Scientist: The target is a protein annotated as a virulence factor from an Anaerolineae bacterium, and the binder is an 86-residue helical minibinder.

Target sequence: MTTVKIMYWQDIPCTVRAEAGRRQRVSRPLPDIFMAVIDAIAMKQGLTGSDEYQNQFHWGEAEERSGSPEEAADAVVAEVVANYPKSWLVERSKQAGAAIDESAAE

Starting binder: SIEILREVAREMEEELEKAEDELQLMAFYRKVVRQHPEYADEIYPIVESLVKRLAEEAKEEGDEDKYNILKFFLRVIRRVWEYRKQ

Predicted starting complex, target first:
């Protein structure tokens, strides 16, 4: 069994970690738009000059998945991308009053 | 003094080499900066250089997990640095 967890900044995911013991660990970054949205919102919310930007990163709850760490991480990345489509991320950024460079999604 | 910065570099390199978690690295880095606030402007470039070298070594060894952990850590501390410069 593989344990998989997702790192979030506030309610926005940014990376996936899967592990099956200490020697079988995989980290998978999400597409760059996730961090771009996080950074845009952090700037708008005035989190500069304090630890608050950094403090908003946290691991979500770990879940058990079948397959290798690679297979489990890839599956969870696909699920996250499906649950957080580009349109959702753009709208989330707009609700925070932040501009996002859509070319960074590439 | 230069001896403080050398000790910081040594401690940071040890932590970067053994780190298994991005949040662990971020907490350790924050502790180091808080312990030496008069050297904050010198600590970031030292740590940036260490992280870039160790990430390249991880990439050459095929250690993608370590590479991704280090890249994420660098992106976060660089963003914090840039925010403080504004």
């Amino acid at each position: 069994m593989t344990t998989v967890k997702i790192m979030y900044w506030q309610d926005i995911p940014c990376t996936v970690r899967a592990e099956a013991g200490r020697r079988q660990r995989v980290s998978r970054p999400l597409p760059d738009i996730f961090m771009a949205v996080i950074d845009a919102i952090a700037m708008k919310q005035g989190l500069t000059g304090s630890d608050e930007y950094q403090n908003q990163f946290h691991w979500g709850e770990a879940e058990e998945r079948s397959g290798s760490p690679e297979e489990a991480a890839d599956a969870v990345v696909a699920e996250v991308v499906a649950n957080y489509p580009k349109s959702w991320l753009v709208e989330r950024s707009k609700q925070a009053g932040a501009a996002i460079d859509e070319s960074a999604a590439e | 003094s230069i001896e403080i910065l050398r000790e910081v570099a040594r401690e940071m390199e040890e932590e970067l080499e053994k780190a298994e978690d991005e949040l662990q690295l971020m907490a350790f880095y924050r502790k180091v900066v808080r312990q030496h606030p008069e050297y904050a402007d010198e600590i970031y470039p030292i740590v940036e250089s260490l992280v870039k070298r160790l990430a390249e070594e991880a990439k050459e060894e095929g250690d993608e997990d370590k590479y991704n952990i280090l890249k994420f850590f660098l992106r976060v501390i660089r963003r914090v640095w840039e925010y403080r410069k504004q």

What is the site like?

Colleague: It spans target strands carrying Met7, Arg17, Arg25, Phe57 and Trp59, and helices carrying Asp39, Met43, Tyr53 and Gln54. The structures and effects on binding are all computed, so treat them as plausible estimates rather than measurements.

Scientist: Each round is compared with the reference, the best design so far. What does E20V/L23F/F72M do to the starting binder?

Colleague: It ranks lower, and cannot be placed reliably on the target. In the reference, the binder's loop residue Glu20 forms a salt bridge with target Arg25, while its Leu23 and Phe72 both rest against target Met7 and Phe57. Any of the three changes could be responsible.

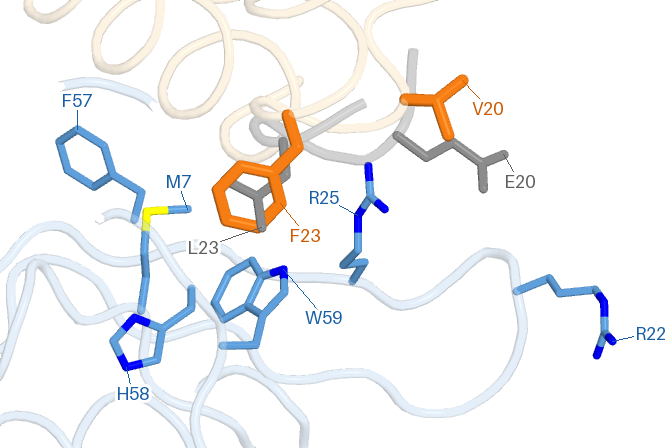
L23F and E20V near target Met7, Arg25, Phe57 and Trp59, with old side chains gray, new ones orange and target residues blue. In every panel, a dashed line is a polar contact in that particular model; the text follows the consensus of the predictions, so the two can differ.

Scientist: What about K31E, in helix 2?

Colleague: Predicted affinity increases greatly, and this becomes the reference. Neither side chain keeps contact with the target. Elsewhere, binder Asp21 and Asp65 gain salt bridges to target Arg17 and Arg25 respectively, while binder Glu20 loses its own. A more negative binder may suit these arginine-bearing strands, but no direct contact explains the gain.

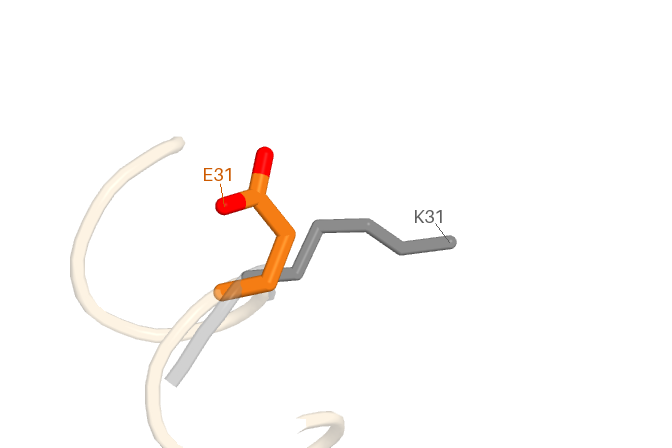
K31E, with no target residue close enough to be drawn.

Scientist: And R30Q, next door?

Colleague: It ranks about the same and is not kept. Glutamine gives up arginine's salt bridge to target Asp51, but still touches that residue and hydrogen-bonds to target Asn55. The positive charge seems dispensable.

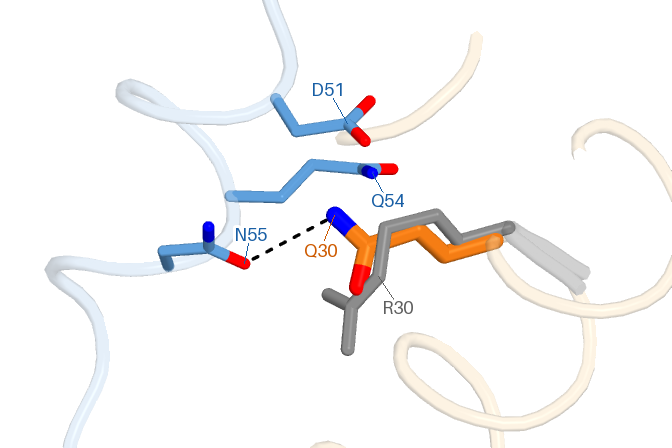
R30Q beside target Asp51, Gln54 and Asn55.

Scientist: How does D65N/N68D/Y83E, along helix 4, fare?

Colleague: The predicted effect is strongly negative, with no dependable bound arrangement. In the reference, binder Asp65 pairs with target Arg25, and both it and binder Asn68 hydrogen-bond to target Ser27. Binder Tyr83 lies against target Ala42, Met43, Thr48 and Tyr53. Glutamate probably suits that largely nonpolar patch poorly, though the changes are not separated.

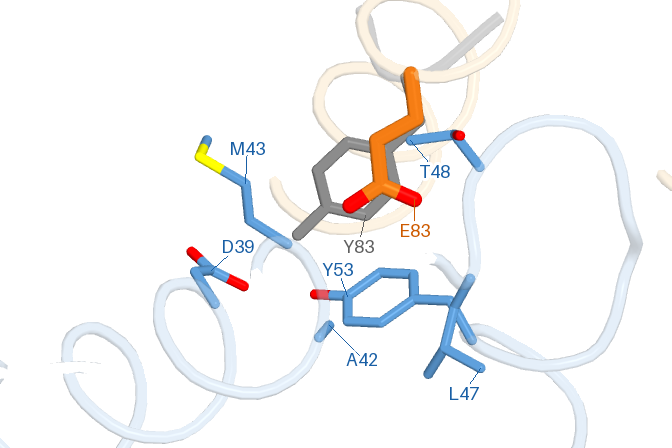
Y83E laid onto the earlier design's pose, near target Asp39, Ala42, Met43, Thr48 and Tyr53.

Scientist: What happens with L16A/E22P/R30Q?

Colleague: It is a better predicted binder, and all three changes carry forward. Binder position 16, in helix 1, has no lasting target contact either way. Binder Pro22 loses glutamate's salt bridge to target Arg17 and only grazes the surface, while Gln30 keeps the hydrogen bond to target Asn55 and adds contact with Gln54. Proline may steady the start of helix 2. R30Q alone is neutral, which points to the other changes or the combination.

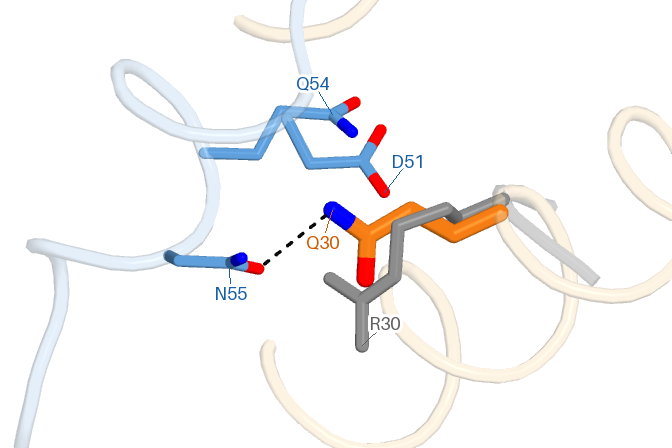
R30Q, one of this round's changes, with target Asp51, Gln54 and Asn55.

Scientist: What does E64I do in helix 4?

Colleague: It is predicted to weaken binding. The binder's glutamate brushes target Arg28, whereas isoleucine has no steady partner. Losing a loose charge attraction and exposing a greasy side chain could both contribute.

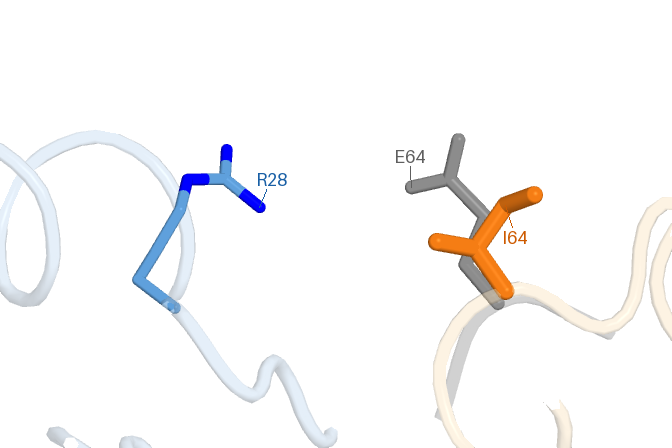
E64I near target Arg28.

Scientist: And K52E, in helix 3?

Colleague: Predicted affinity is essentially unchanged, so the reference stays. Neither residue engages the target. This is the same substitution as K31E, so extra negative charge apparently does not help everywhere.

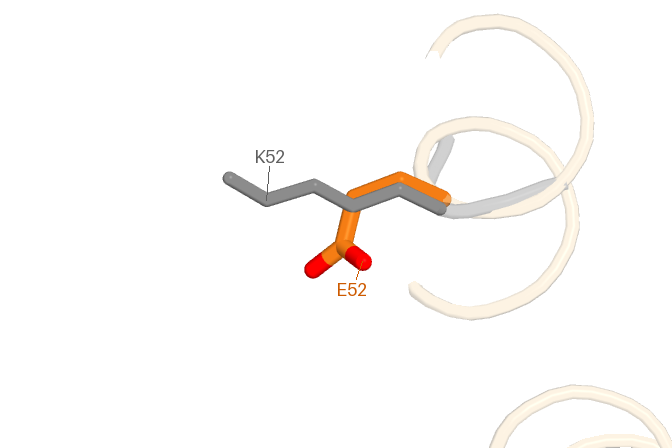
K52E, with no target residue within drawing range.

Scientist: How about R75K, in helix 4?

Colleague: It ranks far lower. Binder Arg75 lies against target Met35, and lysine exchanges that contact for a salt bridge to target Asp32. Binder Val76 also loses touch with target Tyr53 and Gln54. Arginine's longer reach and flat end may support packing that a new charge pair cannot replace.

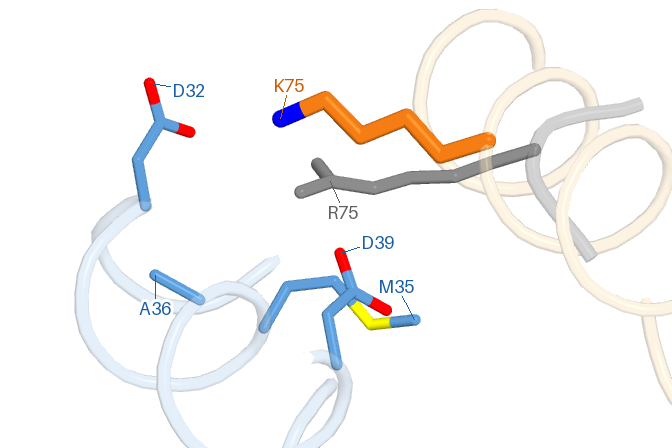
R75K among target Asp32, Met35, Ala36 and Asp39.

Scientist: What comes of F72Q, a turn earlier?

Colleague: Predicted affinity decreases. The binder's phenylalanine covers target Met7, Cys14 and Phe57. Glutamine retains only Met7 of these and adds a hydrogen bond to target Thr15, which seems a poor exchange for covering a hydrophobic patch.

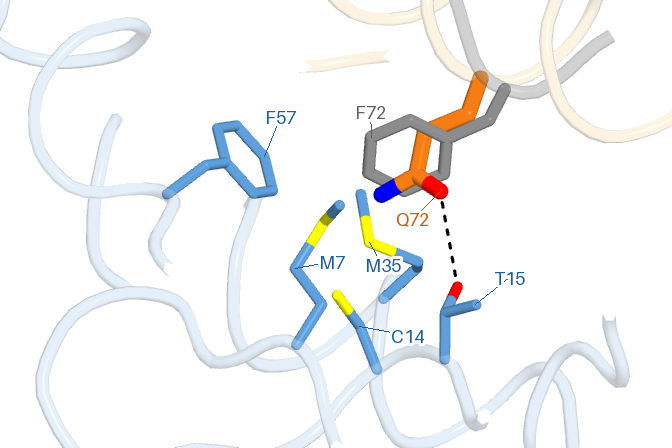
F72Q with target Met7, Cys14, Thr15, Met35 and Phe57.

Scientist: And L23V, in helix 2?

Colleague: That is a much poorer predicted binder. Binder Leu23 nestles against target Met7, Phe57, His58 and Trp59, while valine only skims Met7, Phe57 and Trp59. Both are hydrophobic, so valine's shorter reach is the likely problem.

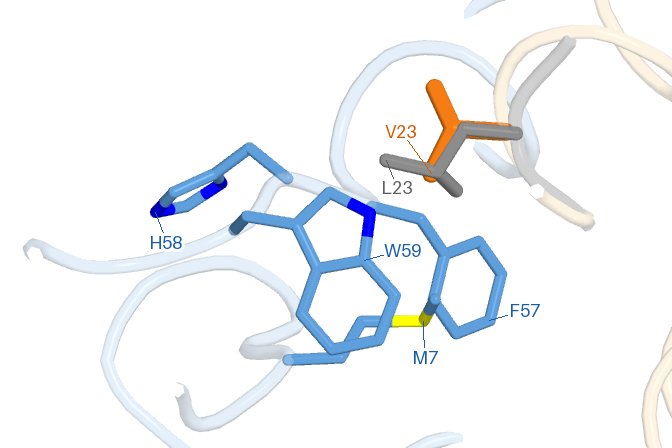
L23V against target Met7, Phe57, His58 and Trp59.

Scientist: What is the effect of Q30H?

Colleague: The predicted effect is negative. Histidine still touches target Asp51 and Gln54, but hydrogen-bonds to Asp51 instead of Asn55. Binder Val76 and Val80 also lose contact with target Gln54, suggesting that the rigid ring disturbs nearby packing.

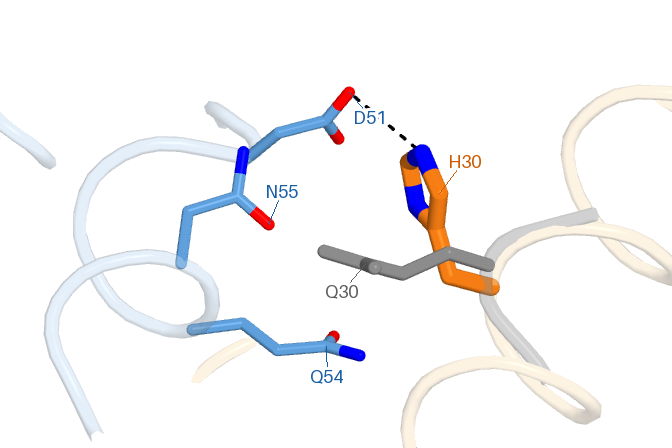
Q30H beside target Asp51, Gln54 and Asn55.

Scientist: How does E20N, in the loop, compare?

Colleague: It ranks level with the reference and is not adopted. Asparagine loses glutamate's salt bridge to target Arg22 and its contact with Arg25, but the backbone hydrogen bond to target Arg17 survives. The backbone may matter more than the side chain here.

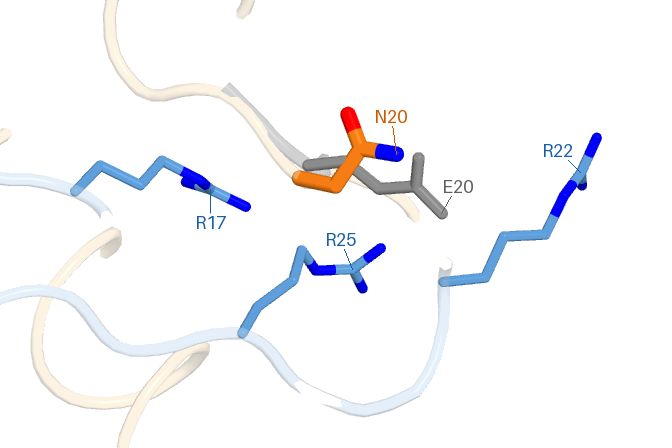
E20N near target Arg17, Arg22 and Arg25.

Scientist: What about D21M/F72Y/V76E?

Colleague: Predicted affinity decreases sharply, and the binder's placement becomes uncertain. In the reference, binder Asp21 hydrogen-bonds to target Trp59, binder Phe72 covers the hydrophobic patch, and binder Val76 meets target Tyr53, Gln54 and Phe57. Burying glutamate among those rings is plausibly costly, but the other changes may share the blame.

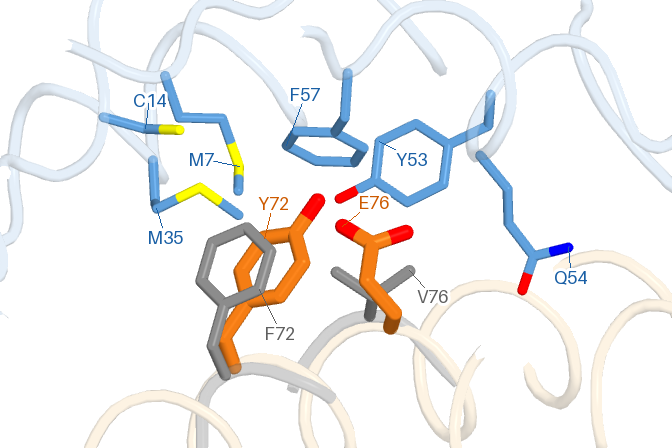
F72Y and V76E laid onto the earlier design's pose, near target Met7, Cys14, Tyr53 and Phe57.

Scientist: And Y83W, near the end of helix 4?

Colleague: It is predicted to strengthen binding and becomes the reference. Tyrosine touches target Met43 and Thr48; tryptophan keeps both and also reaches Asp39 and Tyr53. The larger ring presumably covers this patch more fully, although binder Val76 loses contact with target Gln54, and binder Arg79 with target Tyr53.

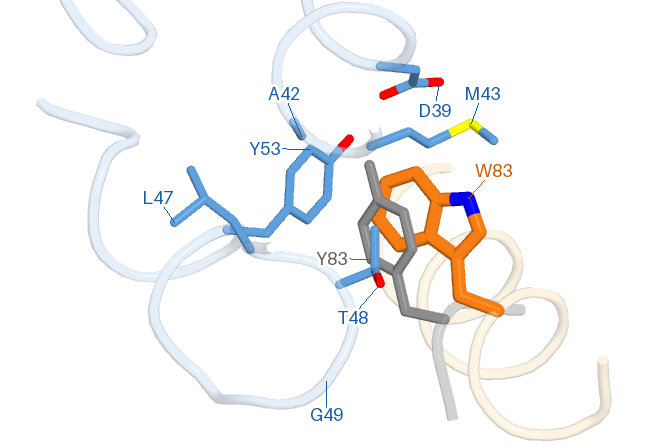
Y83W among target Asp39, Met43, Thr48 and Tyr53.

Scientist: What does V80L do, one turn back?

Colleague: It ranks lower. Both side chains contact target Tyr53 and Gln54, and binder Asp65 even gains a salt bridge to target Arg17. The contacts do not explain this result.

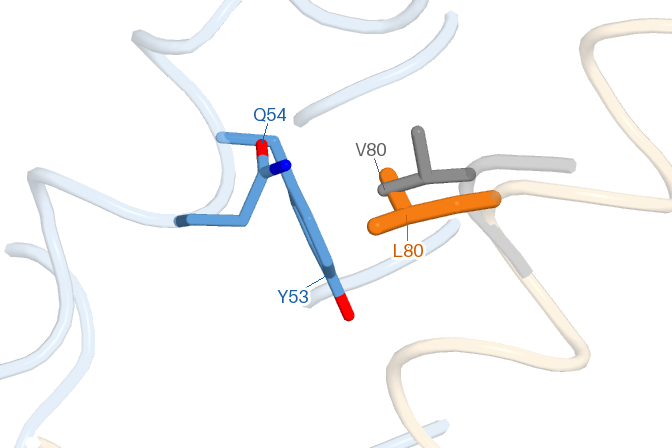
V80L beside target Tyr53 and Gln54.

Scientist: How does L23E/Q30M/D65K fare?

Colleague: It is a far poorer predicted binder, with no trustworthy docking. The changes put a charge where binder Leu23 meets target Met7 and Phe57, remove the amide that bonds to target Asn55, and reverse the charge facing target Arg25. Each could hurt, and their shares are unknown.

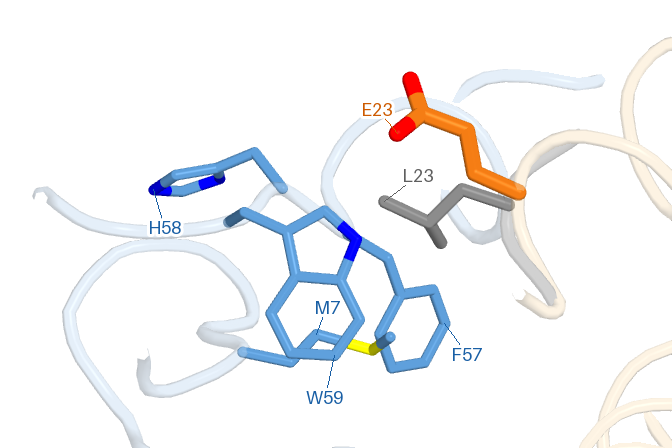
L23E laid onto the earlier design's pose, with target Met7, Phe57, His58 and Trp59.

Scientist: What happens with M26Y, in helix 2?

Colleague: It is predicted to weaken binding substantially. Methionine leans on target Gln54 and Phe57; tyrosine hydrogen-bonds to Gln54 but leaves Phe57. Binder Leu23 also loses target Trp59, and binder Gln30 and Val80 lose target Gln54. A stiff ring probably fits badly where a flexible chain can settle.

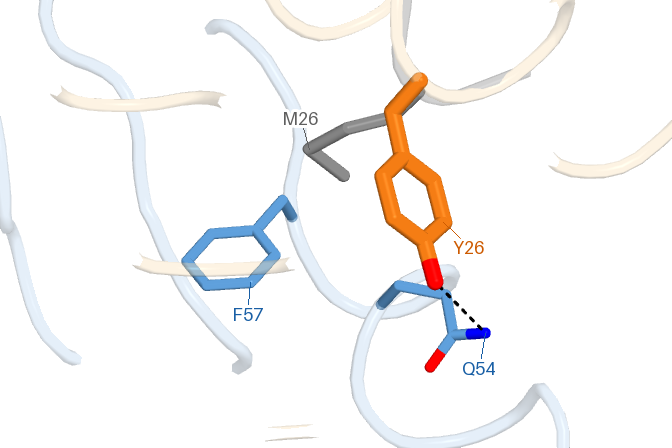
M26Y next to target Gln54 and Phe57.

Scientist: And L23K?

Colleague: The predicted effect is negative. Lysine keeps contact with target Met7 and Phe57 and hydrogen-bonds to the Phe57 backbone, but loses His58 and Trp59. Its long carbon chain may replace only part of leucine's branched surface.

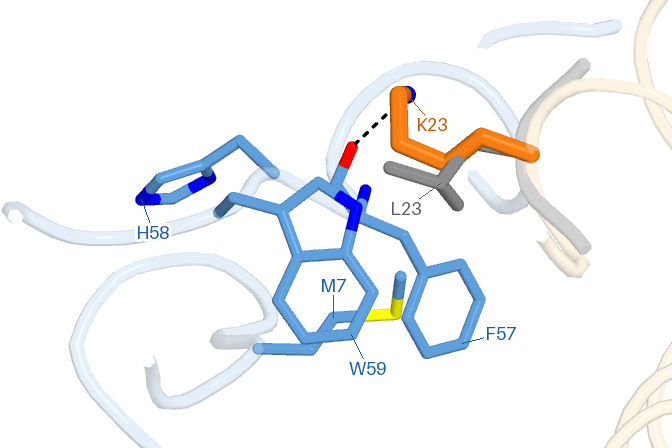
L23K against target Met7, Phe57, His58 and Trp59.

Scientist: Which design is best overall?

Colleague: The one carrying L16A/E22P/R30Q/K31E/Y83W. It ranks far higher than the start, and its interface is confidently predicted.

Its sequence: SIEILREVAREMEEEAEKAEDPLQLMAFYQEVVRQHPEYADEIYPIVESLVKRLAEEAKEEGDEDKYNILKFFLRVIRRVWEWRKQ

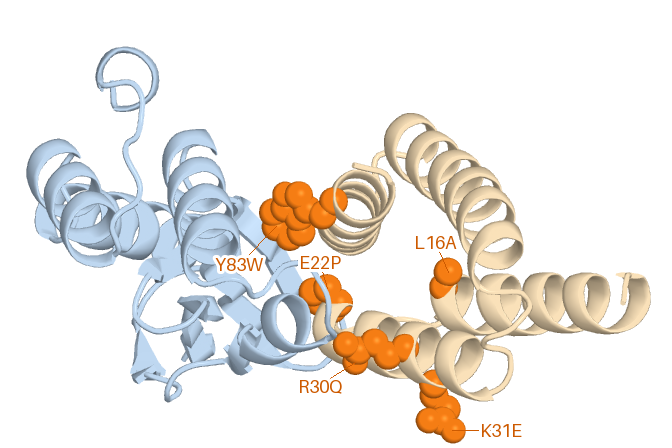
The whole final complex, with the target pale blue, the binder pale orange and side chains that differ from the start as orange spheres.

Scientist: So what does this target want from a binder?

Colleague: The predictions favor a closely fitted hydrophobic center from binder helices 2 and 4: leucine at 23, flexible methionine at 26 and phenylalanine at 72, all meeting target Phe57. Beside them, compact valines at 76 and 80 meet target Tyr53, a broad tryptophan at 83 covers target Met43 and Thr48, and arginine at 75 lies against target Met35.

Around that center, glutamine or arginine at binder position 30 reaches target Asn55. Binder Glu64 and Asp65 face target Arg28 and Arg25, and binder Arg79 pairs with target Asp39, though positions 65 and 79 are never changed alone. Glutamate at binder position 31 is strongly favored without any steady contact.

The predictions disfavor shortening or charging binder Leu23, making position 72 polar, swapping Arg75 for lysine, and placing tyrosine at 26, histidine at 30, isoleucine at 64 or leucine at 80. Above all, they favor keeping the existing packing over trading it for a new hydrogen bond or salt bridge.